The target was a DUF5615 domain-containing protein.

Target sequence: MSAPSSQPVELALDEMFSPKIAEVLRERGHTVVAVVERLDLRAMTDDDLYTWATAERHWLLTENAKDFRPIMLRALQSDSATAGLLFTSSRTFLRSRHNPAPLIEAVHAWLLKGPPAPPLTEDWLFRATD

Starting minibinder sequence: SEEEEEEEEEQFEDRERFLSEFMEVIRGRRRQGQISEATRERMRALLEKNIRLLERERAQTDDEEAREFFERLLEEAREILREVDQ

A model of the two together, with the target as the first chain:
Amino acid sequence: MSAPSSQPVELALDEMFSPKIAEVLRERGHTVVAVVERLDLRAMTDDDLYTWATAERHWLLTENAKDFRPIMLRALQSDSATAGLLFTSSRTFLRSRHNPAPLIEAVHAWLLKGPPAPPLTEDWLFRATD
Amino acid sequence: SEEEEEEEEEQFEDRERFLSEFMEVIRGRRRQGQISEATRERMRALLEKNIRLLERERAQTDDEEAREFFERLLEEAREILREVDQ
């Protein structure tokens, strides 16, 4: 029924991620913004950031499933639009602020593959060899 | 290590919390009337994704208590999935 989208995926990196990650991914041709790069986004609560991501049709990469899943579920309860959430953890990508290369490669691979097909708005980021 | 054990406990709690919150969404929608078909499809997809994750985790554990925990969560998740279709 649905055709694959030809539009590039847009990804926002939550506050725990280095802007260097976004810079490298943009150099590779991806549309990526880090929250820490934008003063307006840095000032937002998690609720406001999710609303922004929804309106701007971004997936949001975060380690904070505990805070963002309830926000997404409330949007579903209200029959409202939802942003995609890409989850990871510090356990999967140890010391990513100091050594971001494994995280960059995983996100790059995810962006090349594309997000899961609608209507799924959740995915988990794993290491390439895990 | 103590950090790894704390992270495992946190993940188990997160899975229980997700199912509880999901059930509350379903109960709220039933009180408010019909959900849109698009929202129903989104809810189904989320729940099916998490069921597959729980099945993977159950298959990977050797611990009987953890396996029984995942079995209880899977039973609950499948019941919720049936309710999504109502």
């Amino acid at each position: 029924m649905s055709a694959p989208s030809s539009q590039p995926v847009e990804l926002a990196l939550d506050e725990m991620f280095s802007p260097k990650i976004a810079e490298v991914l943009r150099e590779r041709g991806h549309t990526v913004v880090a929250v820490v790069e934008r003063l307006d986004l840095r000032a937002m609560t998690d609720d406001d950031l999710y609303t922004w991501a929804t309106a701007e049709r971004h997936w949001l990469l975060t380690e904070n499933a505990k805070d963002f899943r309830p926000i997404m579920l409330r949007a579903l309860q209200s029959d409202s639009a939802t942003a995609g959430l890409l989850f990871t953890s510090s356990r999967t990508f140890l010391r990513s602020r100091h050594n971001p290369a494994p995280l960059i490669e995983a996100v790059h691979a995810w962006l090349l593959k594309g997000p899961p097909a609608p209507p799924l708005t959740e995915d988990w980021l794993f290491r390439a060899t895990d | 290590s103590e950090e790894e054990e704390e992270e495992e406990e946190e993940q188990f709690e997160d899975r229980e919390r997700f199912l509880s919150e999901f059930m509350e969404v379903i109960r709220g929608r039933r009180r408010q009337g019909q959900i849109s078909e698009a929202t129903r499809e989104r809810m189904r997809a989320l729940l099916e994704k998490n069921i597959r994750l729980l099945e993977r985790e159950r298959a990977q554990t050797d611990d009987e208590e953890a396996r029984e925990f995942f079995e209880r969560l899977l039973e609950e998740a499948r019941e919720i999935l049936r309710e999504v279709d109502q």

All structures and effects on binding here were computed rather than measured, and may be mistaken.

## Step 1: E7→Y, V25→S, K49→M

With these substitutions, the binder scored below the starting design, which remained the incumbent. In helix 1, E7 had formed a salt bridge with target R91 and V25 had packed against target L73 and Q77; in helix 2, K49 had paired with target D123. The variant could not be placed reliably, and the lost charges or the lost hydrophobic surface could have been responsible.

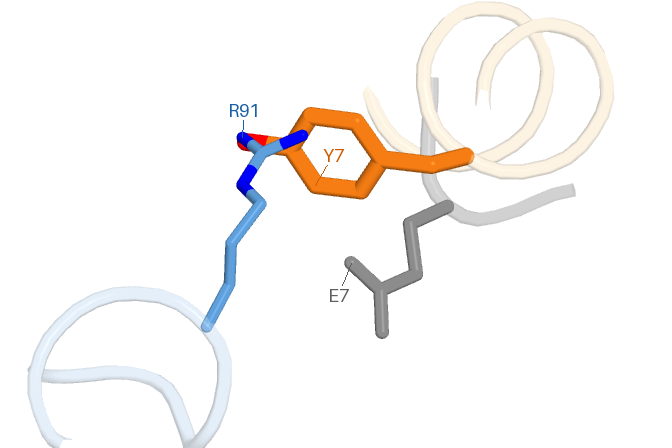
E7→Y near target R91, overlaid on the earlier design's pose, with the old side chain gray, the new one orange and target residues blue. The close-ups each come from a single predicted structure, whose polar contacts are dashed; only those that persist from model to model count as bonds in the text.

## Step 2: R15→M

This substitution was predicted to boost binding and was carried forward. R15, in helix 1, had made no lasting contact, whereas methionine grazed target R69. Binder F18 also reached target M72, although E7 lost its salt bridge. Removing a positive charge near a target arginine may have mattered more than the faint new contact.

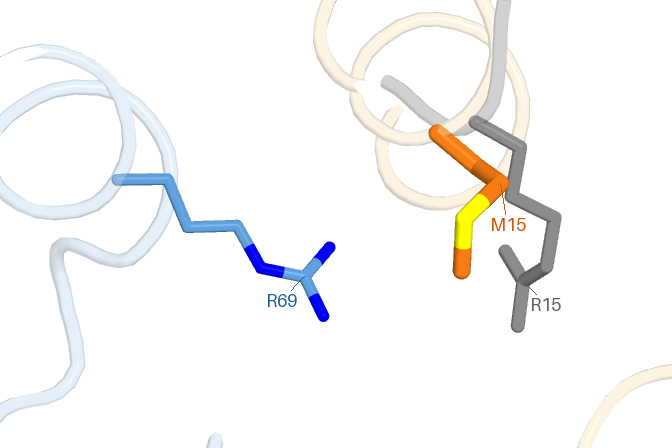
R15→M with target R69.

## Step 3: E7→D, E41→Y, A45→W

The variant scored level with the incumbent and was set aside. Y41 packed more fully against target P119 than glutamate had, but bulky W45 only brushed target P119 and T121, where alanine had nestled against P119 and L120. D7 lost touch with target R91. Gains and losses may have cancelled.

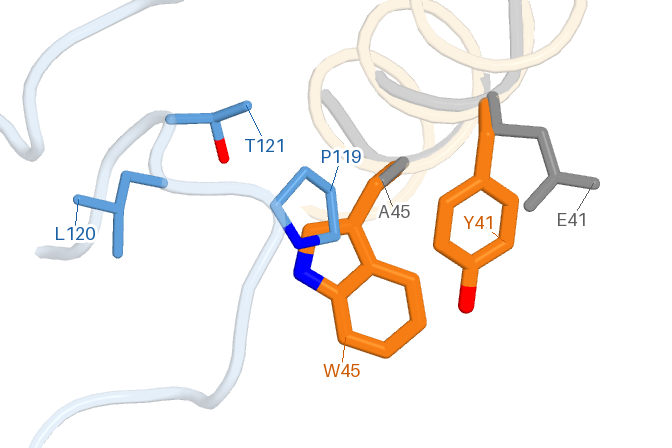
A45→W and E41→Y with target P119, L120 and T121.

## Step 4: E7→Q, T39→N

Together these were predicted to diminish binding. Q7 left target R91 for T92 and F126. In helix 2, N39 traded threonine's hydrogen bond to target D79 for bonds to the backbone of target L76 and S80, while binder R42 lost its own bond to S80. The new bonds apparently did not repay those displaced, though neither substitution was tested alone.

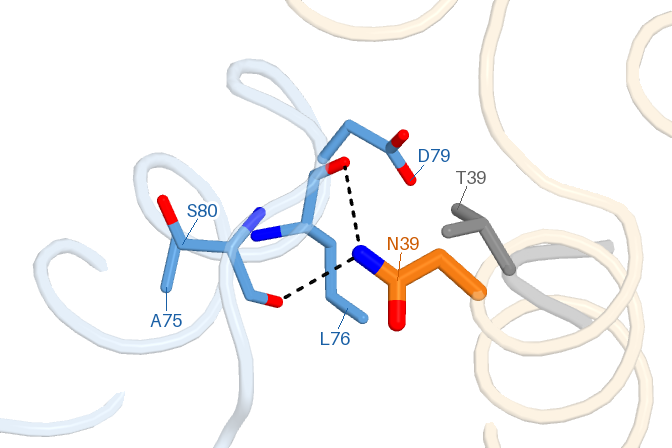
T39→N with target L76, D79 and S80.

## Step 5: E7→I, R42→K, M43→F

This combination scored below the incumbent. I7 still lay against target R91, and F43 against target L76. The clearest change was in helix 2 at position 42: arginine had hydrogen-bonded to target T82 and the S80 backbone and packed on P119, but lysine kept only the L76 contact. Its shorter reach and lack of a branched bonding group were a plausible cause.

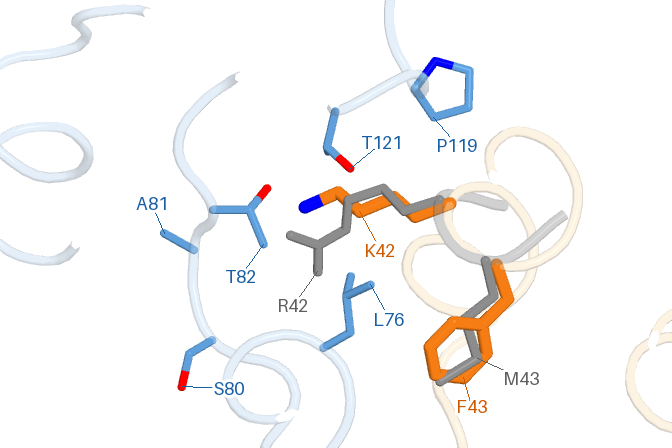
R42→K and M43→F with target L76, S80, T82 and P119.

## Step 6: D14→E, F18→D, R56→W

Predicted binding diminished sharply, and no dependable pose emerged. D14 had only skimmed target K66 and R56 had no stable partner, but F18 in helix 1 had covered target R69, M72 and L73. Putting a small, charged residue against that largely nonpolar patch was the likeliest problem.

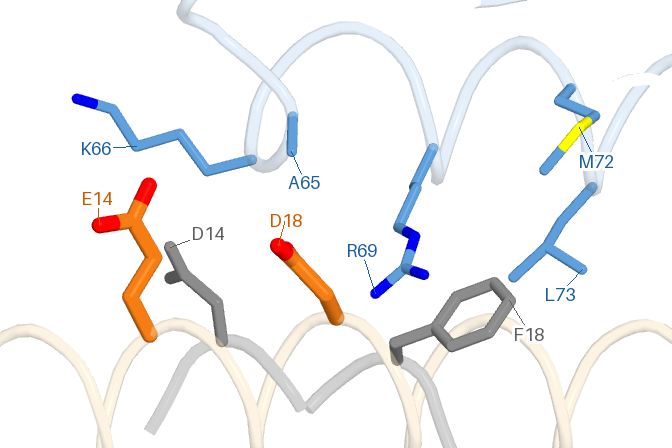
F18→D and D14→E, overlaid on the earlier design's pose, with target K66, R69, M72 and L73.

## Step 7: F18→V, E21→D, N50→T

The result scored far below the incumbent, and its position on the target was uncertain. Valine kept position 18 hydrophobic but probably could not span the surface the ring had covered. E21 had touched target P70 and L73 only lightly, but N50 had hydrogen-bonded to target R69 and E122, offering another possible explanation.

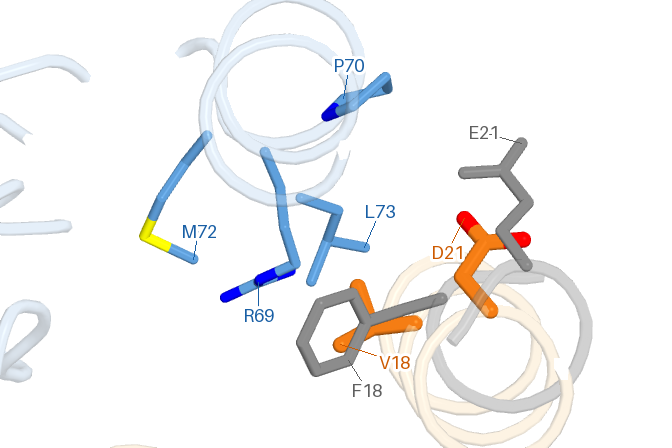
F18→V and E21→D with target R69, P70, M72 and L73.

## Step 8: E7→D, N50→I

The pair scored above the incumbent and replaced it. D7 formed a salt bridge with target R91, while I50 gave up asparagine's hydrogen bonds and just touched target E122. Binder M15 settled against target R69, and V25 against target L73. Since D7 had made no such bridge in step 3, neither substitution could be credited alone. The N50 bonds were evidently dispensable here, which pointed back to F18 in step 7.

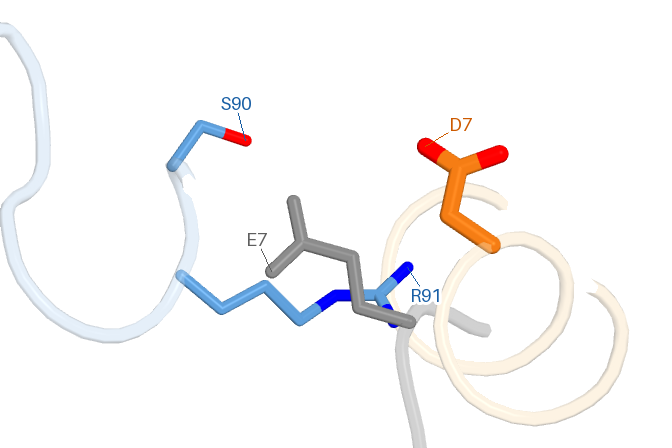
E7→D with target S90 and R91.

## Step 9: F18→E, T39→Y, A45→Y

These were predicted to diminish binding severely, leaving no trustworthy pose. Glutamate replaced the ring that had rested on target R69 and L73. Large tyrosines replaced T39, which had bonded to target D79, and A45, which had lain against target P119 and L120. Any could have contributed, but losing F18 had again coincided with a large drop.

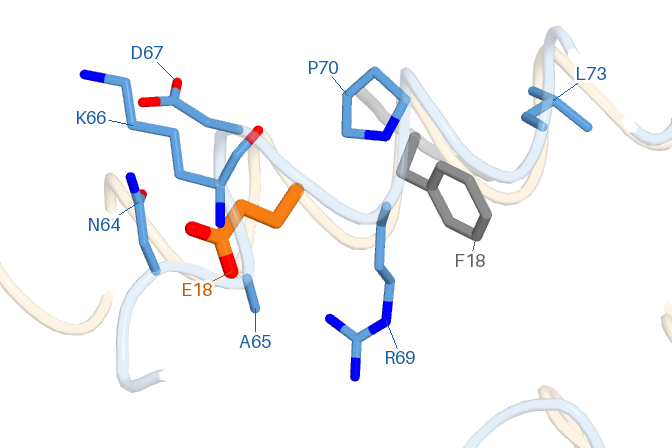
F18→E, overlaid on the earlier design's pose, with target K66, R69, P70 and L73.

## Step 10: E21→L

Predicted binding was essentially unchanged, so E21 stayed. Leucine packed against target L73, where glutamate had only grazed P70 and L73. Binder F18, F22 and V25 already contacted that leucine, so further cover may have had little to add.

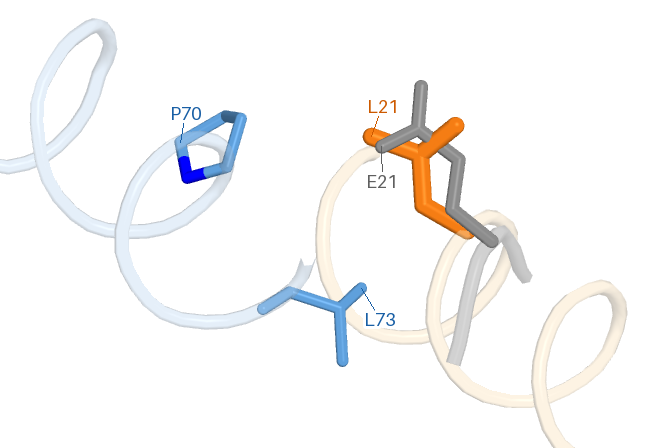
E21→L with target P70 and L73.

## Step 11: T39→I

On its own, this substitution scored far below the incumbent. Isoleucine, branched like threonine but lacking its hydroxyl, pressed against target D79 without hydrogen-bonding to it and left target L76. Binder S36 also lost its bond to D79. A nonpolar group beside that carboxylate was probably costly, even though binder R42 gained a salt bridge to it. Asparagine in step 4 had likewise lost the D79 bond.

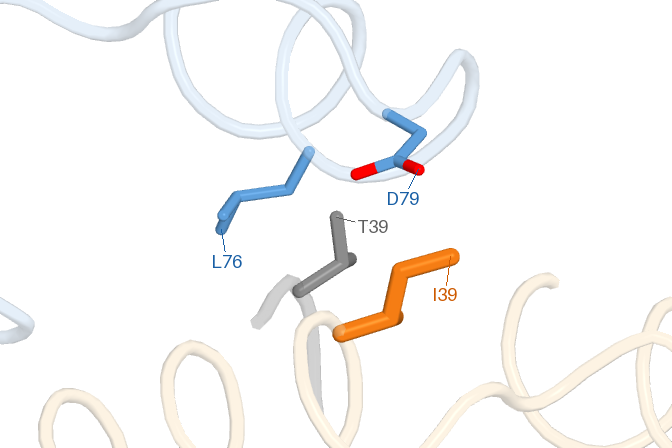
T39→I with target L76 and D79.

## Step 12: E4→Q, D14→Y, I50→A

A large fall in predicted binding followed, with no well-defined pose. E4 had bonded to target R91 through backbone, D14 had lain against target K66, and I50 had scarcely reached target E122. Removing acids near basic target residues, or shrinking a side chain that may have supported the binder's fold, could have hurt. These modest contacts did not explain the size of the drop.

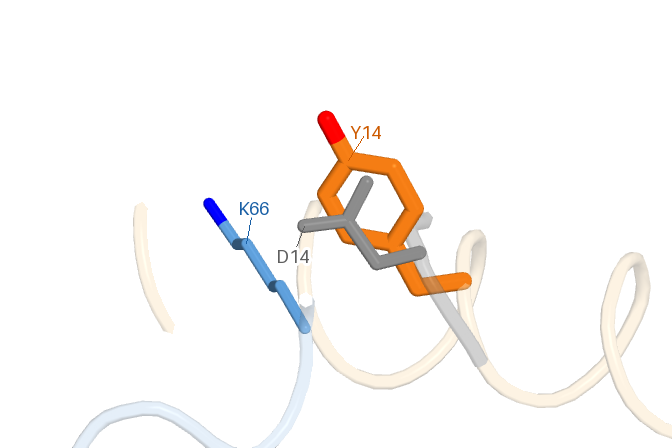
D14→Y with target K66.

## Step 13: F22→L, A45→V

The variant scored below the incumbent. L22 still met target L73, and V45 still met target P119 and L120, so the contacts explained little. Leucine may have filled its space less well than the ring, or valine's weaker helix preference may have counted.

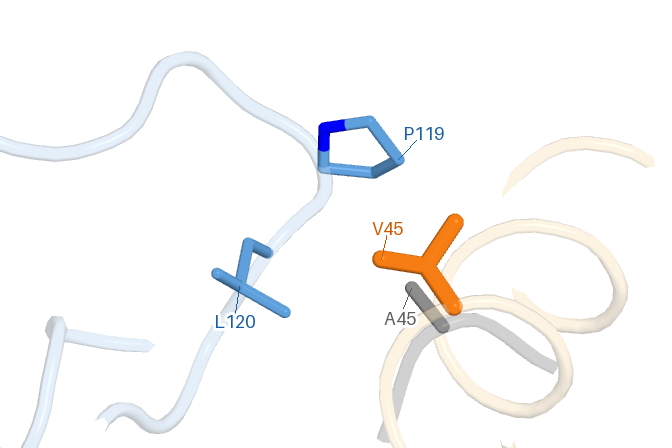
A45→V with target P119 and L120.

## Step 14: M43→F, K49→A, L53→Y

These helix 2 substitutions were predicted to boost binding, and all were kept. F43 retained the contact with target L76. A49 surrendered lysine's salt bridge to target D123 and packed against E122 instead. Y53 rested on target W124, where leucine had touched both W124 and F126. Elsewhere, binder L46 reached target L76 and R29 gained a salt bridge to target D79. Better packing along the helix may have outweighed the lost charge pair, though no substitution was isolated. The presence of F43 here made R42→K more suspect in step 5.

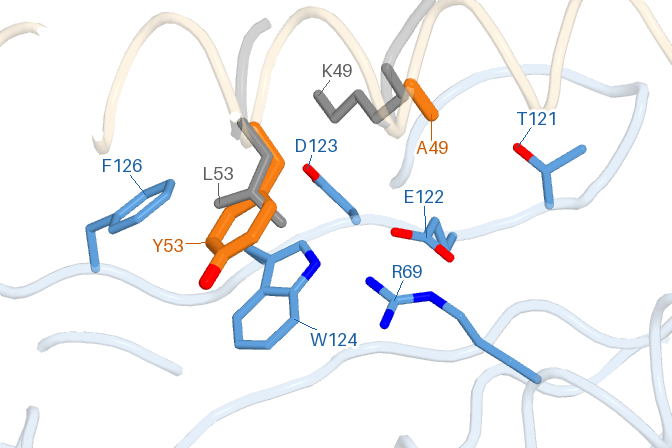
L53→Y and K49→A with target E122, D123, W124 and F126.

## Step 15: Q11→E, D14→N

This pair scored about even with the incumbent and was not adopted. Q11 in helix 1 had no persistent partner, whereas E11 formed a salt bridge with target R91. N14 lay against target K66 as aspartate had, suggesting that the contact did not require a charge.

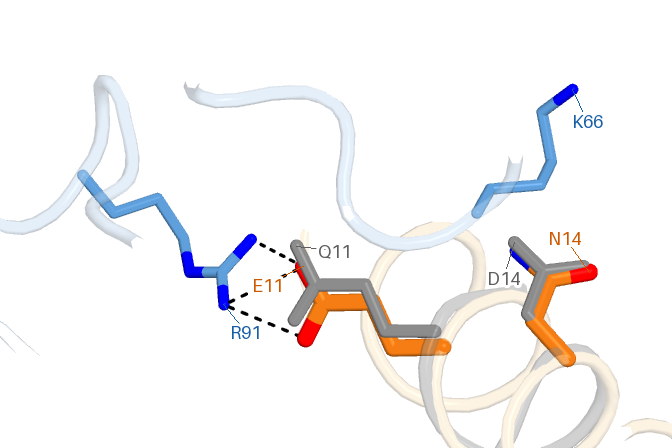
D14→N and Q11→E with target K66 and R91.

## Step 16: Q11→E

Alone, this substitution neither boosted nor diminished predicted binding appreciably, and Q11 was retained. The salt bridge to target R91 formed again, but an exposed charge pair may barely repay the cost of shedding water. The result also implied that D14→N had been roughly neutral.

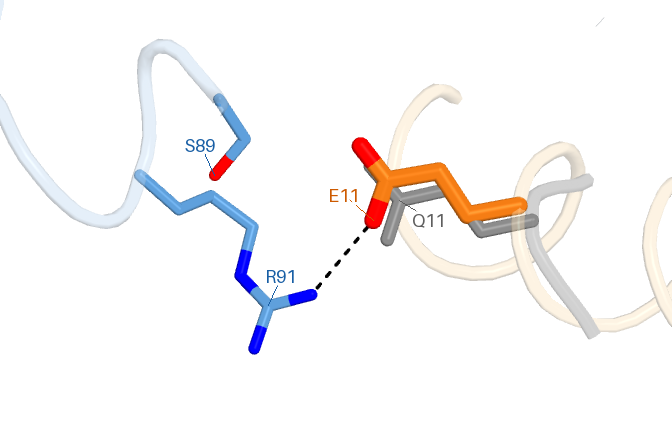
Q11→E with target S89 and R91.

## What the predictions favored

The best design came from step 14 and carried E7→D, R15→M, M43→F, K49→A, N50→I and L53→Y. It scored far above the start, with a confidently modelled interface.

Final sequence: SEEEEEDEEEQFEDMERFLSEFMEVIRGRRRQGQISEATRERFRALLEAIIRYLERERAQTDDEEAREFFERLLEEAREILREVDQ

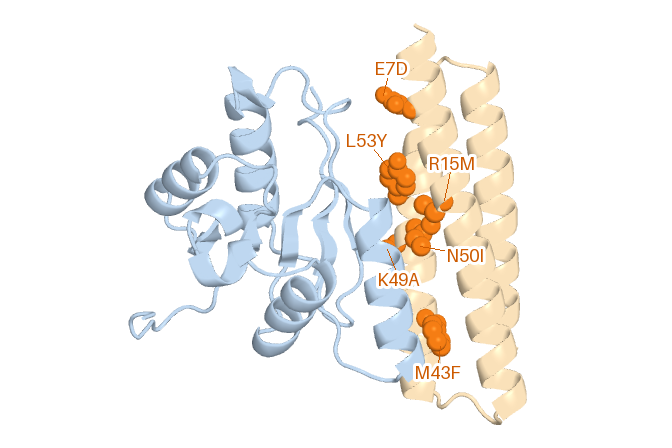
The whole final complex, with the target pale blue, the binder pale orange and side chains that differ from the start as orange spheres.

The predictions favored hydrophobic cover over the target helix running from R69 to L76, supplied by binder M15, F18, F22, V25, F43 and L46. An aromatic ring at position 18 appeared especially valuable, although it was only ever replaced alongside other residues. Beside this patch, target D79 and S80 called for precise polar partners: threonine at binder position 39, supported by arginines at 29 and 42. Along target P119 to W124, the best design placed alanines at 45 and 49 and tyrosine at 53.

The predictions argued against a nonpolar residue at binder position 39 and, less directly, against a small or acidic residue at 18 or lysine at 42. An extra salt bridge to target R91 from position 11, or more hydrophobic cover from position 21, brought no predicted gain.